Q: The target is a ferric siderophore reductase C-terminal domain-containing protein from Streptomyces.

Target sequence: MPQPGSTAPLIPLAKTLRQVAEVGPFFAVRTDPADPTAARAEGYVPLAELYEVGPGTDGTPSAARAPHSPRSPRSPHSPRLGGTSPALRHRHATVAGRLGTDETRVAASLSFQGLAGRLWSMAIGCAVLTGHVPDLGPERLWWHPELSAPNELWLPSPTPSSTPSPTPSSTTSPSLSPTPSPTTGSAPAPAPSPNPCPGDTGREAGTAPGAGAGAADVGLAQQVRTAVLDQHLIPLHRASAASGVSGALLWGNAGSALAGALMVLRDWLRTAPEAGAAAAAGPQGGASAQARALALARDLFAAEPLRESGHWLPDSRPPFRRTTCCLYYRVPGGGLCGDCVLPRVPGR

Starting minibinder: MKKLNKKEFRKFLSAVKFFLFMFGGYFIDEDSDSTVDSDDLLENPDKYEDVLKKIYEKFTKIDDLEGELSFENFKEIMKEYKKELKK

Co-folded model of the target and the binder:
């Protein structure tokens, strides 16, 4: 029986993804043939290989490592010192070559942003147009290190109408430790200050949102966060730590990529003639799809880790002002990102 | 001139918008007076439609999803865009 959080089992996954691909190339993913052996023969590997942390990461490379390190602490400010996986190093080298730079942290920054853009696009497209996010987990979504969007991603497994389990990945180690729990809100000081009225029903979970989205959107933001952040960007963030790039910068890249994907989806919903048919296949028609996109965006940007990445400004162009720079200006011939914190290219 | 497929052109525009947002409008021009190049394109795409149609004719087939949306292709697109804007 299909898992509840999975895509509607009545519609084949490939048809859903073709519908979402009408938005644009960043929303597209290859699904044909549904044959992992063919994908491997063509040079694709599961994205999970990029996220693997090399052996030195488990904390015993000896000289440099603390012996009991690894499992507990996982602060974004304390990058893990393990090695970047061979697959991710290869990707960084490919990106650096295409950019004309030898700075590894620049390649890591832009590699992260590019993959984030693809993942956000597919997930929000599915969420808004169909009401569900399918299993795009890192063992199921395969990647080619030499290709570019949209052909670099392939979902070659035969139609799993339900999600098996998310990748537990071996590691997830454990327990991602400490999270702040529930963050849906911070566990704010609750209370310190006297309880005004609120008691601390801080309802982090429930309080703010109810207003905007309506019942049809229940769970969409969580499905998108699971599909993009938990399954991909958090592991990639961890795997990128050894490249010297700031963890906060990478979350700015993720926020910028989400804002770009939302901009493209919202523009398509407003202007493309075929958008009316696609939105009508989801709940409540086209106006509802636009409202779902805005509600989804508010929920995603209000939660960690994106809340500190910048400010989402849906009525502005650009619709996002990030708090960190993506380092693109350091690429030969490069300029500023569209939402850059810098006013001009330094030193250029 | 080849007949313009409106759906393919909108997919091309979608890709250009995404790249400009993520990678900036200064991508092909060191003279960075180009807020007009990227912000204006994002806000007023109809103003640039003829230029973008010409560039689309040169780079064809983004909607067939085969390798055409790459950083190198985007660099070429923005070089041609700037050339066409100079009239």
């Amino acid at each position: 029986m299909p898992q509840p959080g999975s895509t509607a089992p009545l519609i084949p996954l490939a048809k859903t993804l073709r519908q979402v691909a009408e938005v644009g190339p960043f929303f597209a993913v290859r699904t044909d043939p549904a044959d992992p052996t063919a994908a491997r023969a063509e040079g694709y590997v599961p994205l999970a290989e990029l996220y693997e942390v090399g052996p030195g990461t488990d904390g015993t490379p000896s000289a440099a490592r603390a012996p009991h390190s690894p499992r507990s602490p996982r602060s974004p400010h304390s990058p893990r010192l393990g090695g970047t996986s061979p697959a991710l190093r290869h990707r960084h080298a490919t990106v650096a070559g295409r950019l004309g730079t030898d700075e590894t942290r620049v390649a890591a920054s832009l590699s992260f942003q590019g993959l984030a853009g693809r993942l956000w696009s597919m997930a929000i497209g599915c969420a808004v147009l169909t009401g569900h996010v399918p299993d795009l987990g890192p063992e199921r979504l395969w990647w080619h290190p030499e290709l570019s969007a949209p052909n670099e991603l392939w979902l070659p497994s035969p139609t799993p109408s339900s999600t098996p389990s998310p990748t537990p990945s071996s590691t997830t180690s454990p327990s991602l430790s400490p999270t702040p729990s529930p963050t849906t809100g911070s566990a704010p000081a609750p209370a310190p200050s006297p309880n005004p009225c609120p008691g601390d029903t801080g309802r982090e979970a429930g309080t703010a949102p109810g207003a905007g989205a309506g019942a049809a959107d229940v769970g969409l933001a969580q499905q998108v966060r699971t599909a993009v952040l938990d399954q991909h960007l958090i592991p990639l963030h961890r795997a990128s730590a050894a490249s010297g790039v700031s963890g906060a910068l990478l979350w700015g890249n993720a926020g910028s990529a989400l804002a770009g994907a939302l901009m493209v989806l919202r523009d398509w919903l407003r202007t493309a003639p075929e958008a009316g048919a696609a939105a009508a296949a989801g709940p409540q028609g086209g106006a509802s799809a636009q409202a779902r996109a805005l509600a989804l965006a508010r929920d995603l940007f209000a939660a960690e880790p994106l809340r500190e990445s910048g400010h989402w400004l849906p009525d502005s162009r650009p619709p996002f002002r990030r708090t960190t720079c993506c380092l693109y200006y350091r690429v030969p011939g490069g300029g500023l990102c569209g939402d850059c914190v810098l006013p001009r290219v330094p030193g250029r | 001139m080849k007949k313009l497929n409106k759906k393919e052109f909108r997919k091309f525009l979608s890709a250009v918008k995404f790249f400009l947002f993520m990678f900036g409008g200064y991508f092909i021009d060191e003279d960075s007076d180009s807020t007009v190049d990227s912000d204006d394109l994002l806000e007023n795409p109809d103003k640039y439609e003829d230029v973008l149609k010409k560039i689309y004719e040169k780079f064809t087939k983004i909607d067939d999803l085969e390798g055409e949306l790459s950083f190198e292709n985007f660099k070429e697109i923005m070089k041609e865009y700037k050339k066409e804007l100079k009239k």

A: Every structure and binding effect described here is a computational prediction rather than a measurement.

Q: Is a binder with asparagine in place of Phe21, glutamate in place of Gly24, alanine in place of Leu42 and glutamine in place of Glu72 predicted to bind less well than its parent, the starting design?

A: Yes, far less well, so the parent stays. In the parent, Phe21 lies against target Gly260, Met263, Pro318 and Pro319, Leu42 touches Met263, and Glu72 touches Arg98. Losing nonpolar contact may matter, but the mutant cannot be placed reliably on the target.

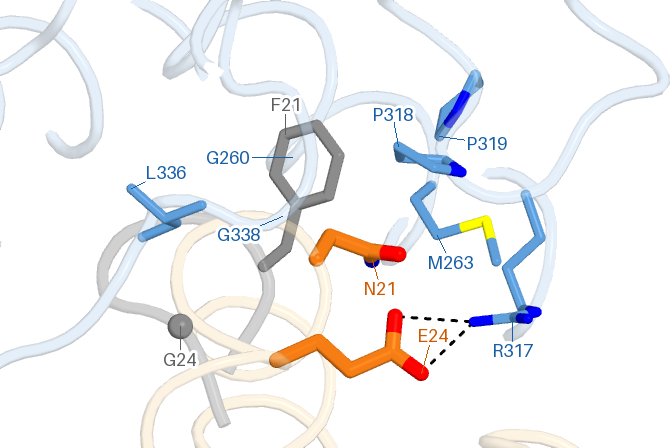
Asparagine in place of Phe21 and glutamate in place of Gly24, with old side chains gray, new ones orange, and target residues including Met263 and Leu336 blue. Throughout, dashed lines are the polar contacts of just the one model drawn; a bond that most other predictions lack is treated as absent in the text.

Q: Is predicted binding preserved, improved or reduced with methionine in place of Phe21 and serine in place of Glu66?

A: Preserved, and the parent stays. Methionine fills much the same target pocket, losing Ser256 and a backbone hydrogen bond to Gly338 but reaching Phe320. This suggests a ring is dispensable there. The binder's loop residue Glu66 only grazes target Asn151, leaving little to lose.

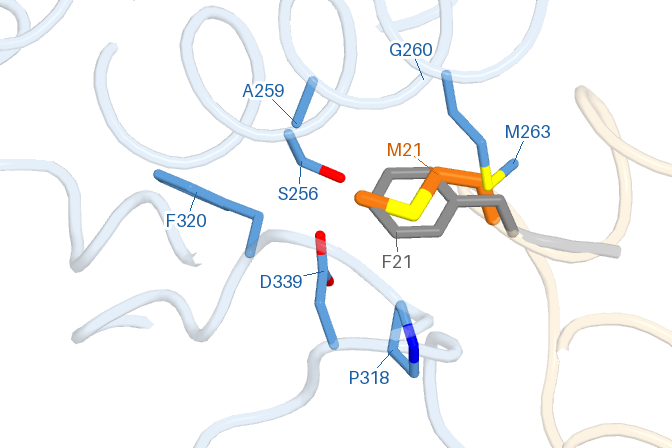
Methionine in place of Phe21, near target Ser256, Met263 and Phe320.

Q: Would tyrosine in place of Asp63 help or hurt the modelled interaction?

A: Help, and this mutant becomes the parent. The loop aspartate has no lasting contact, whereas tyrosine rests against target Phe26, plausibly a good partner for an aromatic ring. The binder also shifts, gaining a salt bridge from Asp33 to target Arg348 and losing that from Arg10 to target Glu274, so the benefit may not be purely local.

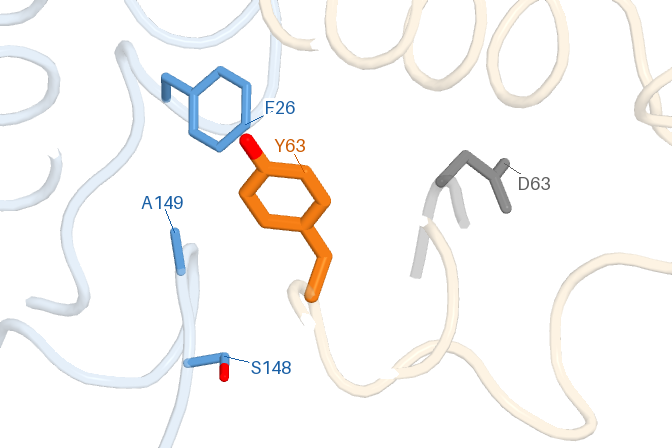
Tyrosine in place of Asp63, near target Phe26, Ser148 and Ala149, with the old binder laid onto the new pose.

Q: With alanine in place of Ser14 and lysine in place of Tyr26, is binding expected to be weaker?

A: No, stronger, and both mutations carry forward. Alanine gives up serine's hydrogen bond to the backbone of target Val23. Lysine keeps the binder strand's backbone pairing with target Leu336, and binder Asp64 gains a salt bridge to target Arg98. The contacts do not reveal which mutation helps.

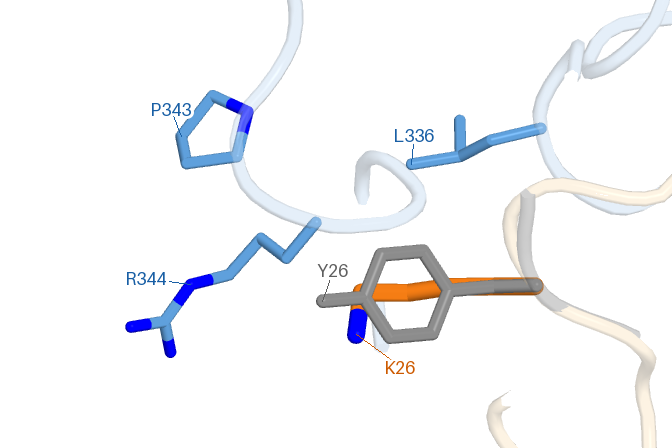
Lysine in place of Tyr26, near target Leu336, Pro343 and Arg344.

Q: Does methionine in place of Phe18 preserve, improve or reduce predicted binding?

A: It preserves it, and the parent is unchanged. From the binder's first helix, either side chain touches target Phe26, Gly260, Ala261 and Val264. Nonpolar bulk seems to be enough for this patch.

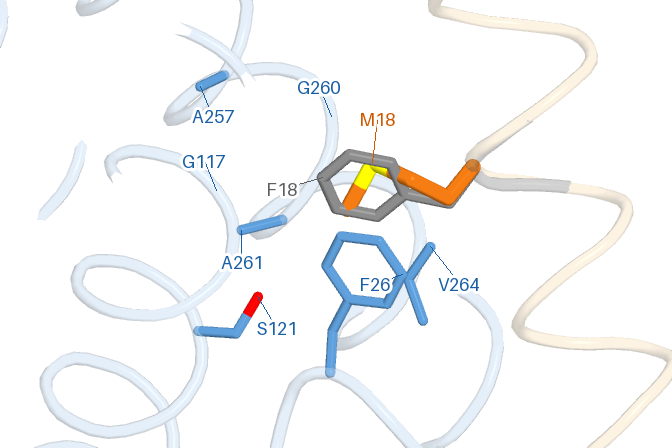
Methionine in place of Phe18, near target Phe26, Gly260, Ala261 and Val264.

Q: Would glutamate in place of Lys7, histidine in place of Lys17, glycine in place of Lys26 and serine in place of Asp39 help or hurt?

A: They hurt predicted binding badly and are dropped. Binder positions 7, 17 and 39 lose salt bridges to target Glu22, Asp267 and Arg317 respectively, although histidine still hydrogen-bonds to Asp267. Glycine retains only the backbone bond to target Leu336. Any of these losses could contribute.

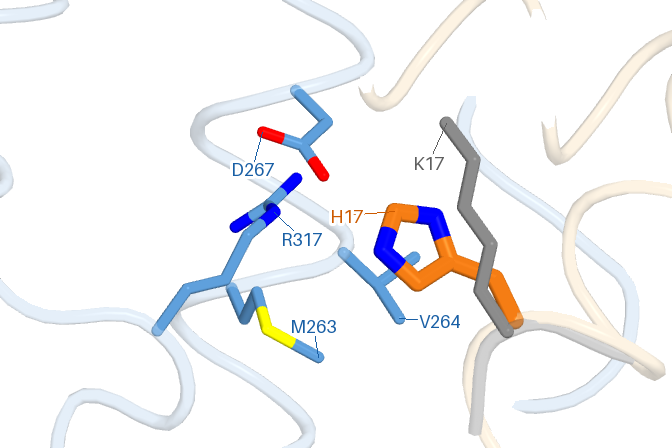
Histidine in place of Lys17, near target Met263, Val264 and Asp267.

Q: Does the mutant with glutamate in place of Phe23 bind less well in the predictions?

A: Yes, less well, so phenylalanine stays. Both residues touch target Tyr328, but a carboxylate is probably a poorer partner for that ring and costly to shield from water. Binder Ile28 also loses contact with target Gly333.

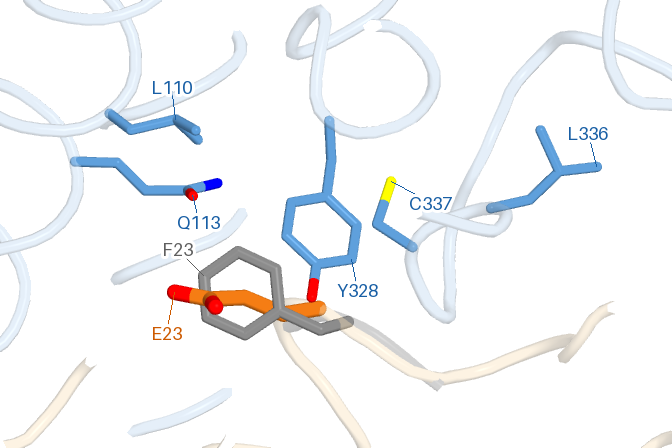
Glutamate in place of Phe23, near target Leu110 and Tyr328.

Q: What happens to predicted binding with tryptophan in place of Ala14, tyrosine in place of Phe18, glutamate in place of Asp64 and asparagine in place of Glu84?

A: It is reduced, and the parent stays. Tryptophan reaches target Asp267 and Trp268, tyrosine keeps phenylalanine's partners, and glutamate keeps the bridge to target Arg98. Asparagine loses contact with target Thr271. With so much retained or added, the contacts do not clearly explain the decline.

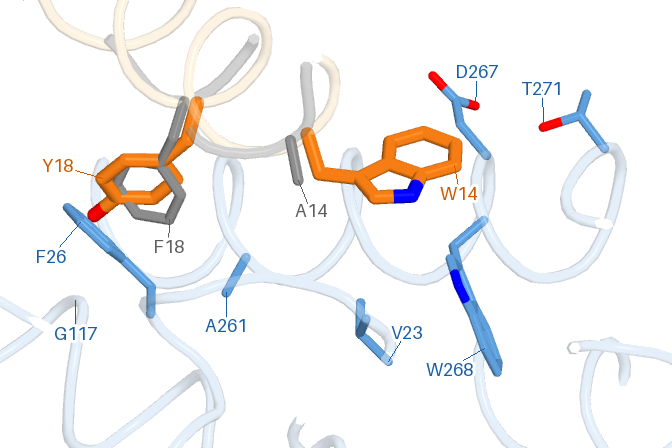
Tyrosine in place of Phe18 and tryptophan in place of Ala14, near target Phe26, Asp267 and Trp268.

Q: Would methionine in place of Phe18, glutamine in place of Met22, glutamate in place of Thr35 and arginine in place of Lys54 help or hurt?

A: They help predicted binding, and this mutant becomes the parent. Where threonine only brushes target Val345, glutamate hydrogen-bonds to its backbone and lies against Arg344, whose positive charge may suit it. Glutamine keeps target Gln113 but loses Ser256 and Ala257, methionine keeps most of its patch, and position 54 stays off the interface. Methionine alone is neutral in the same parent, but no mutation can be singled out for credit.

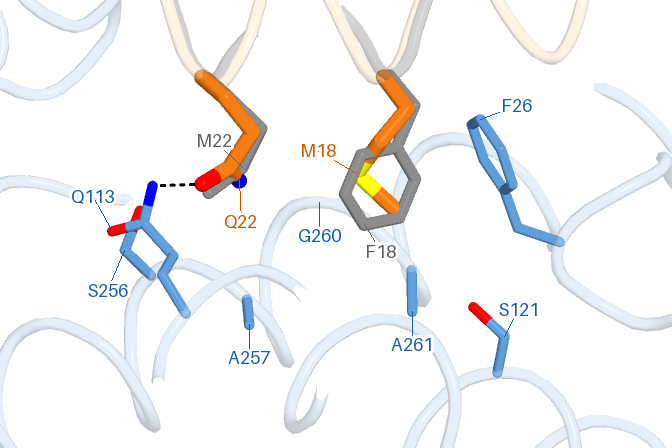
Methionine in place of Phe18 and glutamine in place of Met22, near target Phe26, Gln113 and Gly260.

Q: Is glycine in place of Asp33 expected to weaken binding?

A: No, the mutant is predicted to bind about as well, and the parent stays. The binder's second strand loses its salt bridge to target Arg348, which suggests that this pairing contributes little.

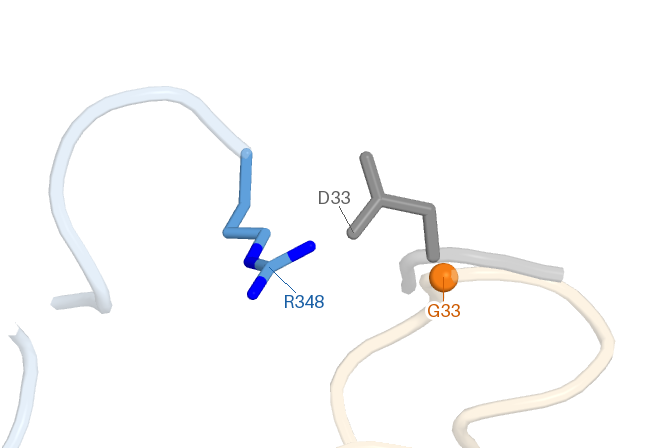
Glycine in place of Asp33, near target Arg348.

Q: Is computed binding preserved, improved or reduced with leucine in place of Ala14, histidine in place of Phe21, glutamate in place of Lys26 and alanine in place of Asp64?

A: Greatly reduced, so none is kept. Leucine reaches target Asp267 and Trp268. Histidine adds hydrogen bonds but leaves target Pro318 and Pro319, glutamate loses the pairing with target Leu336, and alanine loses the bridge to target Arg98. The new contacts apparently cannot offset such widespread losses.

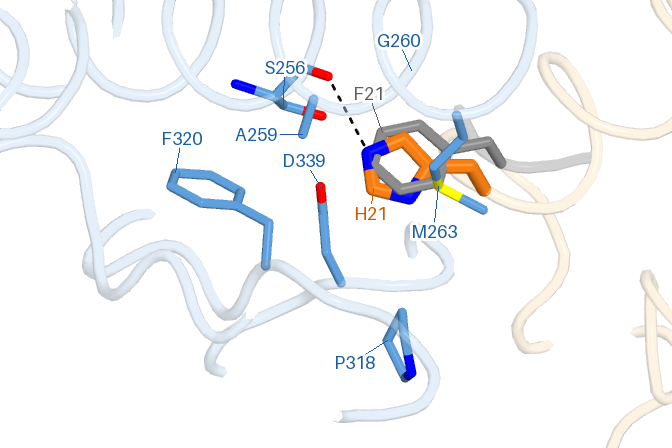
Histidine in place of Phe21, near target Ser256, Met263 and Asp339.

Q: Would serine in place of Ala14, aspartate in place of Lys26, glutamate in place of Lys61 and aspartate in place of Glu84 help or hurt the modelled interaction?

A: Hurt, severely, and the parent stays. Serine regains its hydrogen bond to target Val23, but binder Asp26 loses both the backbone bond to target Leu336 and the contact with Arg344. Binder Glu61 largely lets go of target Arg98. Acids near arginines might look attractive, yet here the lysines make the fuller contacts.

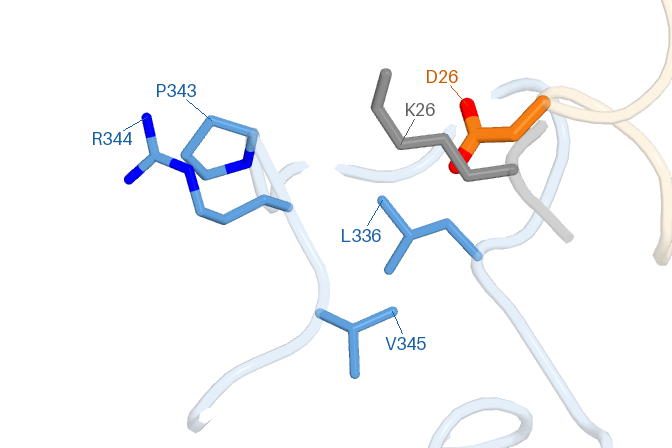
Aspartate in place of Lys26, near target Leu336 and Arg344.

Q: With histidine in place of Gln22, lysine in place of Phe23, tyrosine in place of Lys26 and isoleucine in place of Tyr63, is predicted binding weaker?

A: Yes, much weaker, and the mutant is dropped. Histidine hydrogen-bonds to target Gln113, but lysine abandons target Tyr328 and isoleucine only skims target Phe26. The pairing with target Leu336 also goes. An earlier parent makes that bond with Tyr26, so tyrosine alone may not be responsible.

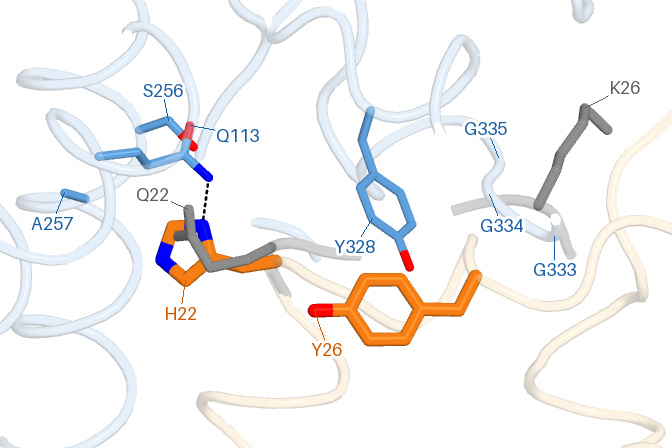
Histidine in place of Gln22 and tyrosine in place of Lys26, near target Gln113, Tyr328 and Gly335.

Q: How does predicted binding fare with asparagine in place of Arg10, tryptophan in place of Phe23, glutamate in place of Asp64 and leucine in place of Tyr81?

A: It is sharply reduced, and the parent stays. Tryptophan touches target Leu110 and Tyr328, but the binder shifts, position 10 loses its bridge to target Glu274, and position 64 disengages. Glu64 keeps the bridge to target Arg98 in an earlier mutant, so its detachment here may reflect the shift.

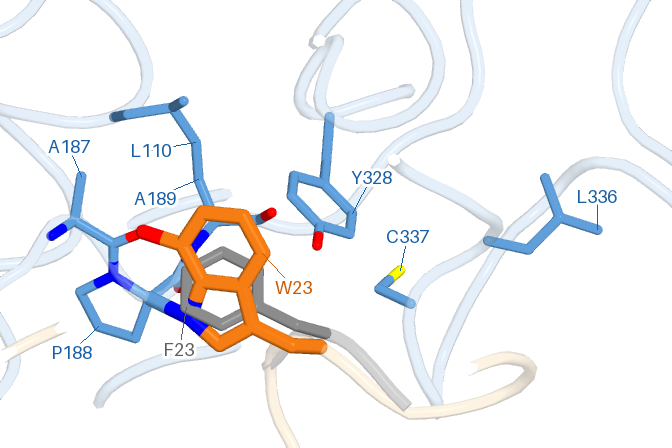
Tryptophan in place of Phe23, near target Leu110 and Tyr328.

Q: Would leucine in place of Ala15 and methionine in place of Phe21 help or hurt predicted binding?

A: Neither, really, so the parent stays. Leucine adds contact with target Pro25, while methionine loses target Ser256 and Met263 but holds the rest of its pocket. The changes may be minor or may cancel.

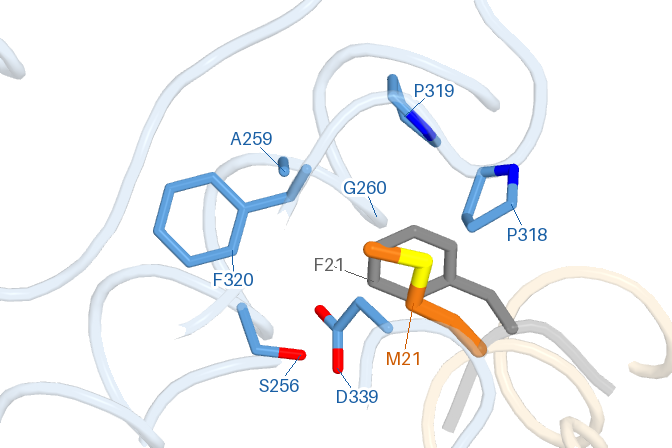
Methionine in place of Phe21, near target Gly260, Pro318 and Pro319.

Q: Is the mutant with methionine in place of Phe21 and glutamate in place of Ser34 expected to bind less well?

A: No, about as well, and neither mutation is adopted. Methionine keeps most of the pocket and the backbone bond to target Gly338, again suggesting that a flexible nonpolar chain suffices. Neither residue at binder position 34 engages the target steadily.

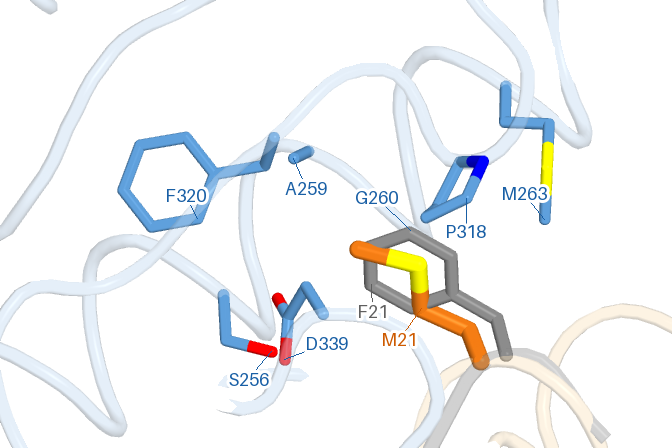
Methionine in place of Phe21, near target Met263, Pro318 and Asp339.

Q: Which design comes out best overall?

A: The current parent, predicted to bind far better than the start, with a confidently modelled interface. It carries Ala14, Met18, Gln22, Lys26, Glu35, Arg54 and Tyr63.

Its sequence: MKKLNKKEFRKFLAAVKMFLFQFGGKFIDEDSDSEVDSDDLLENPDKYEDVLKRIYEKFTKIYDLEGELSFENFKEIMKEYKKELKK

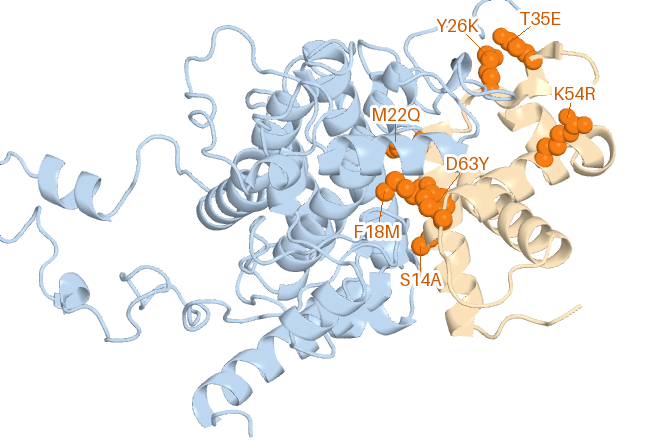
The whole complex, with the target pale blue, the binder pale orange and side chains that differ from the start as orange spheres.

Q: What does this target want from a binder?

A: The predictions favor a nonpolar face on the binder's first helix: phenylalanine or methionine at 18 and 21, around target Gly260, and phenylalanine at 23 against target Tyr328. They also favor tyrosine at 63 beside target Phe26, the only gain traced to a single mutation.

Around that core, the favored design pairs the backbone of Lys26 with target Leu336, sets Glu35 against target Arg344 and Val345, and bridges Lys17 to target Asp267 and Asp64 to target Arg98. Support for these, and for a small residue at 14, comes only from combined mutations.

The clearest thing to avoid is glutamate at binder position 23. More tentatively, the predictions disfavor lysine there, polar residues at 21, and glycine or acids at 26.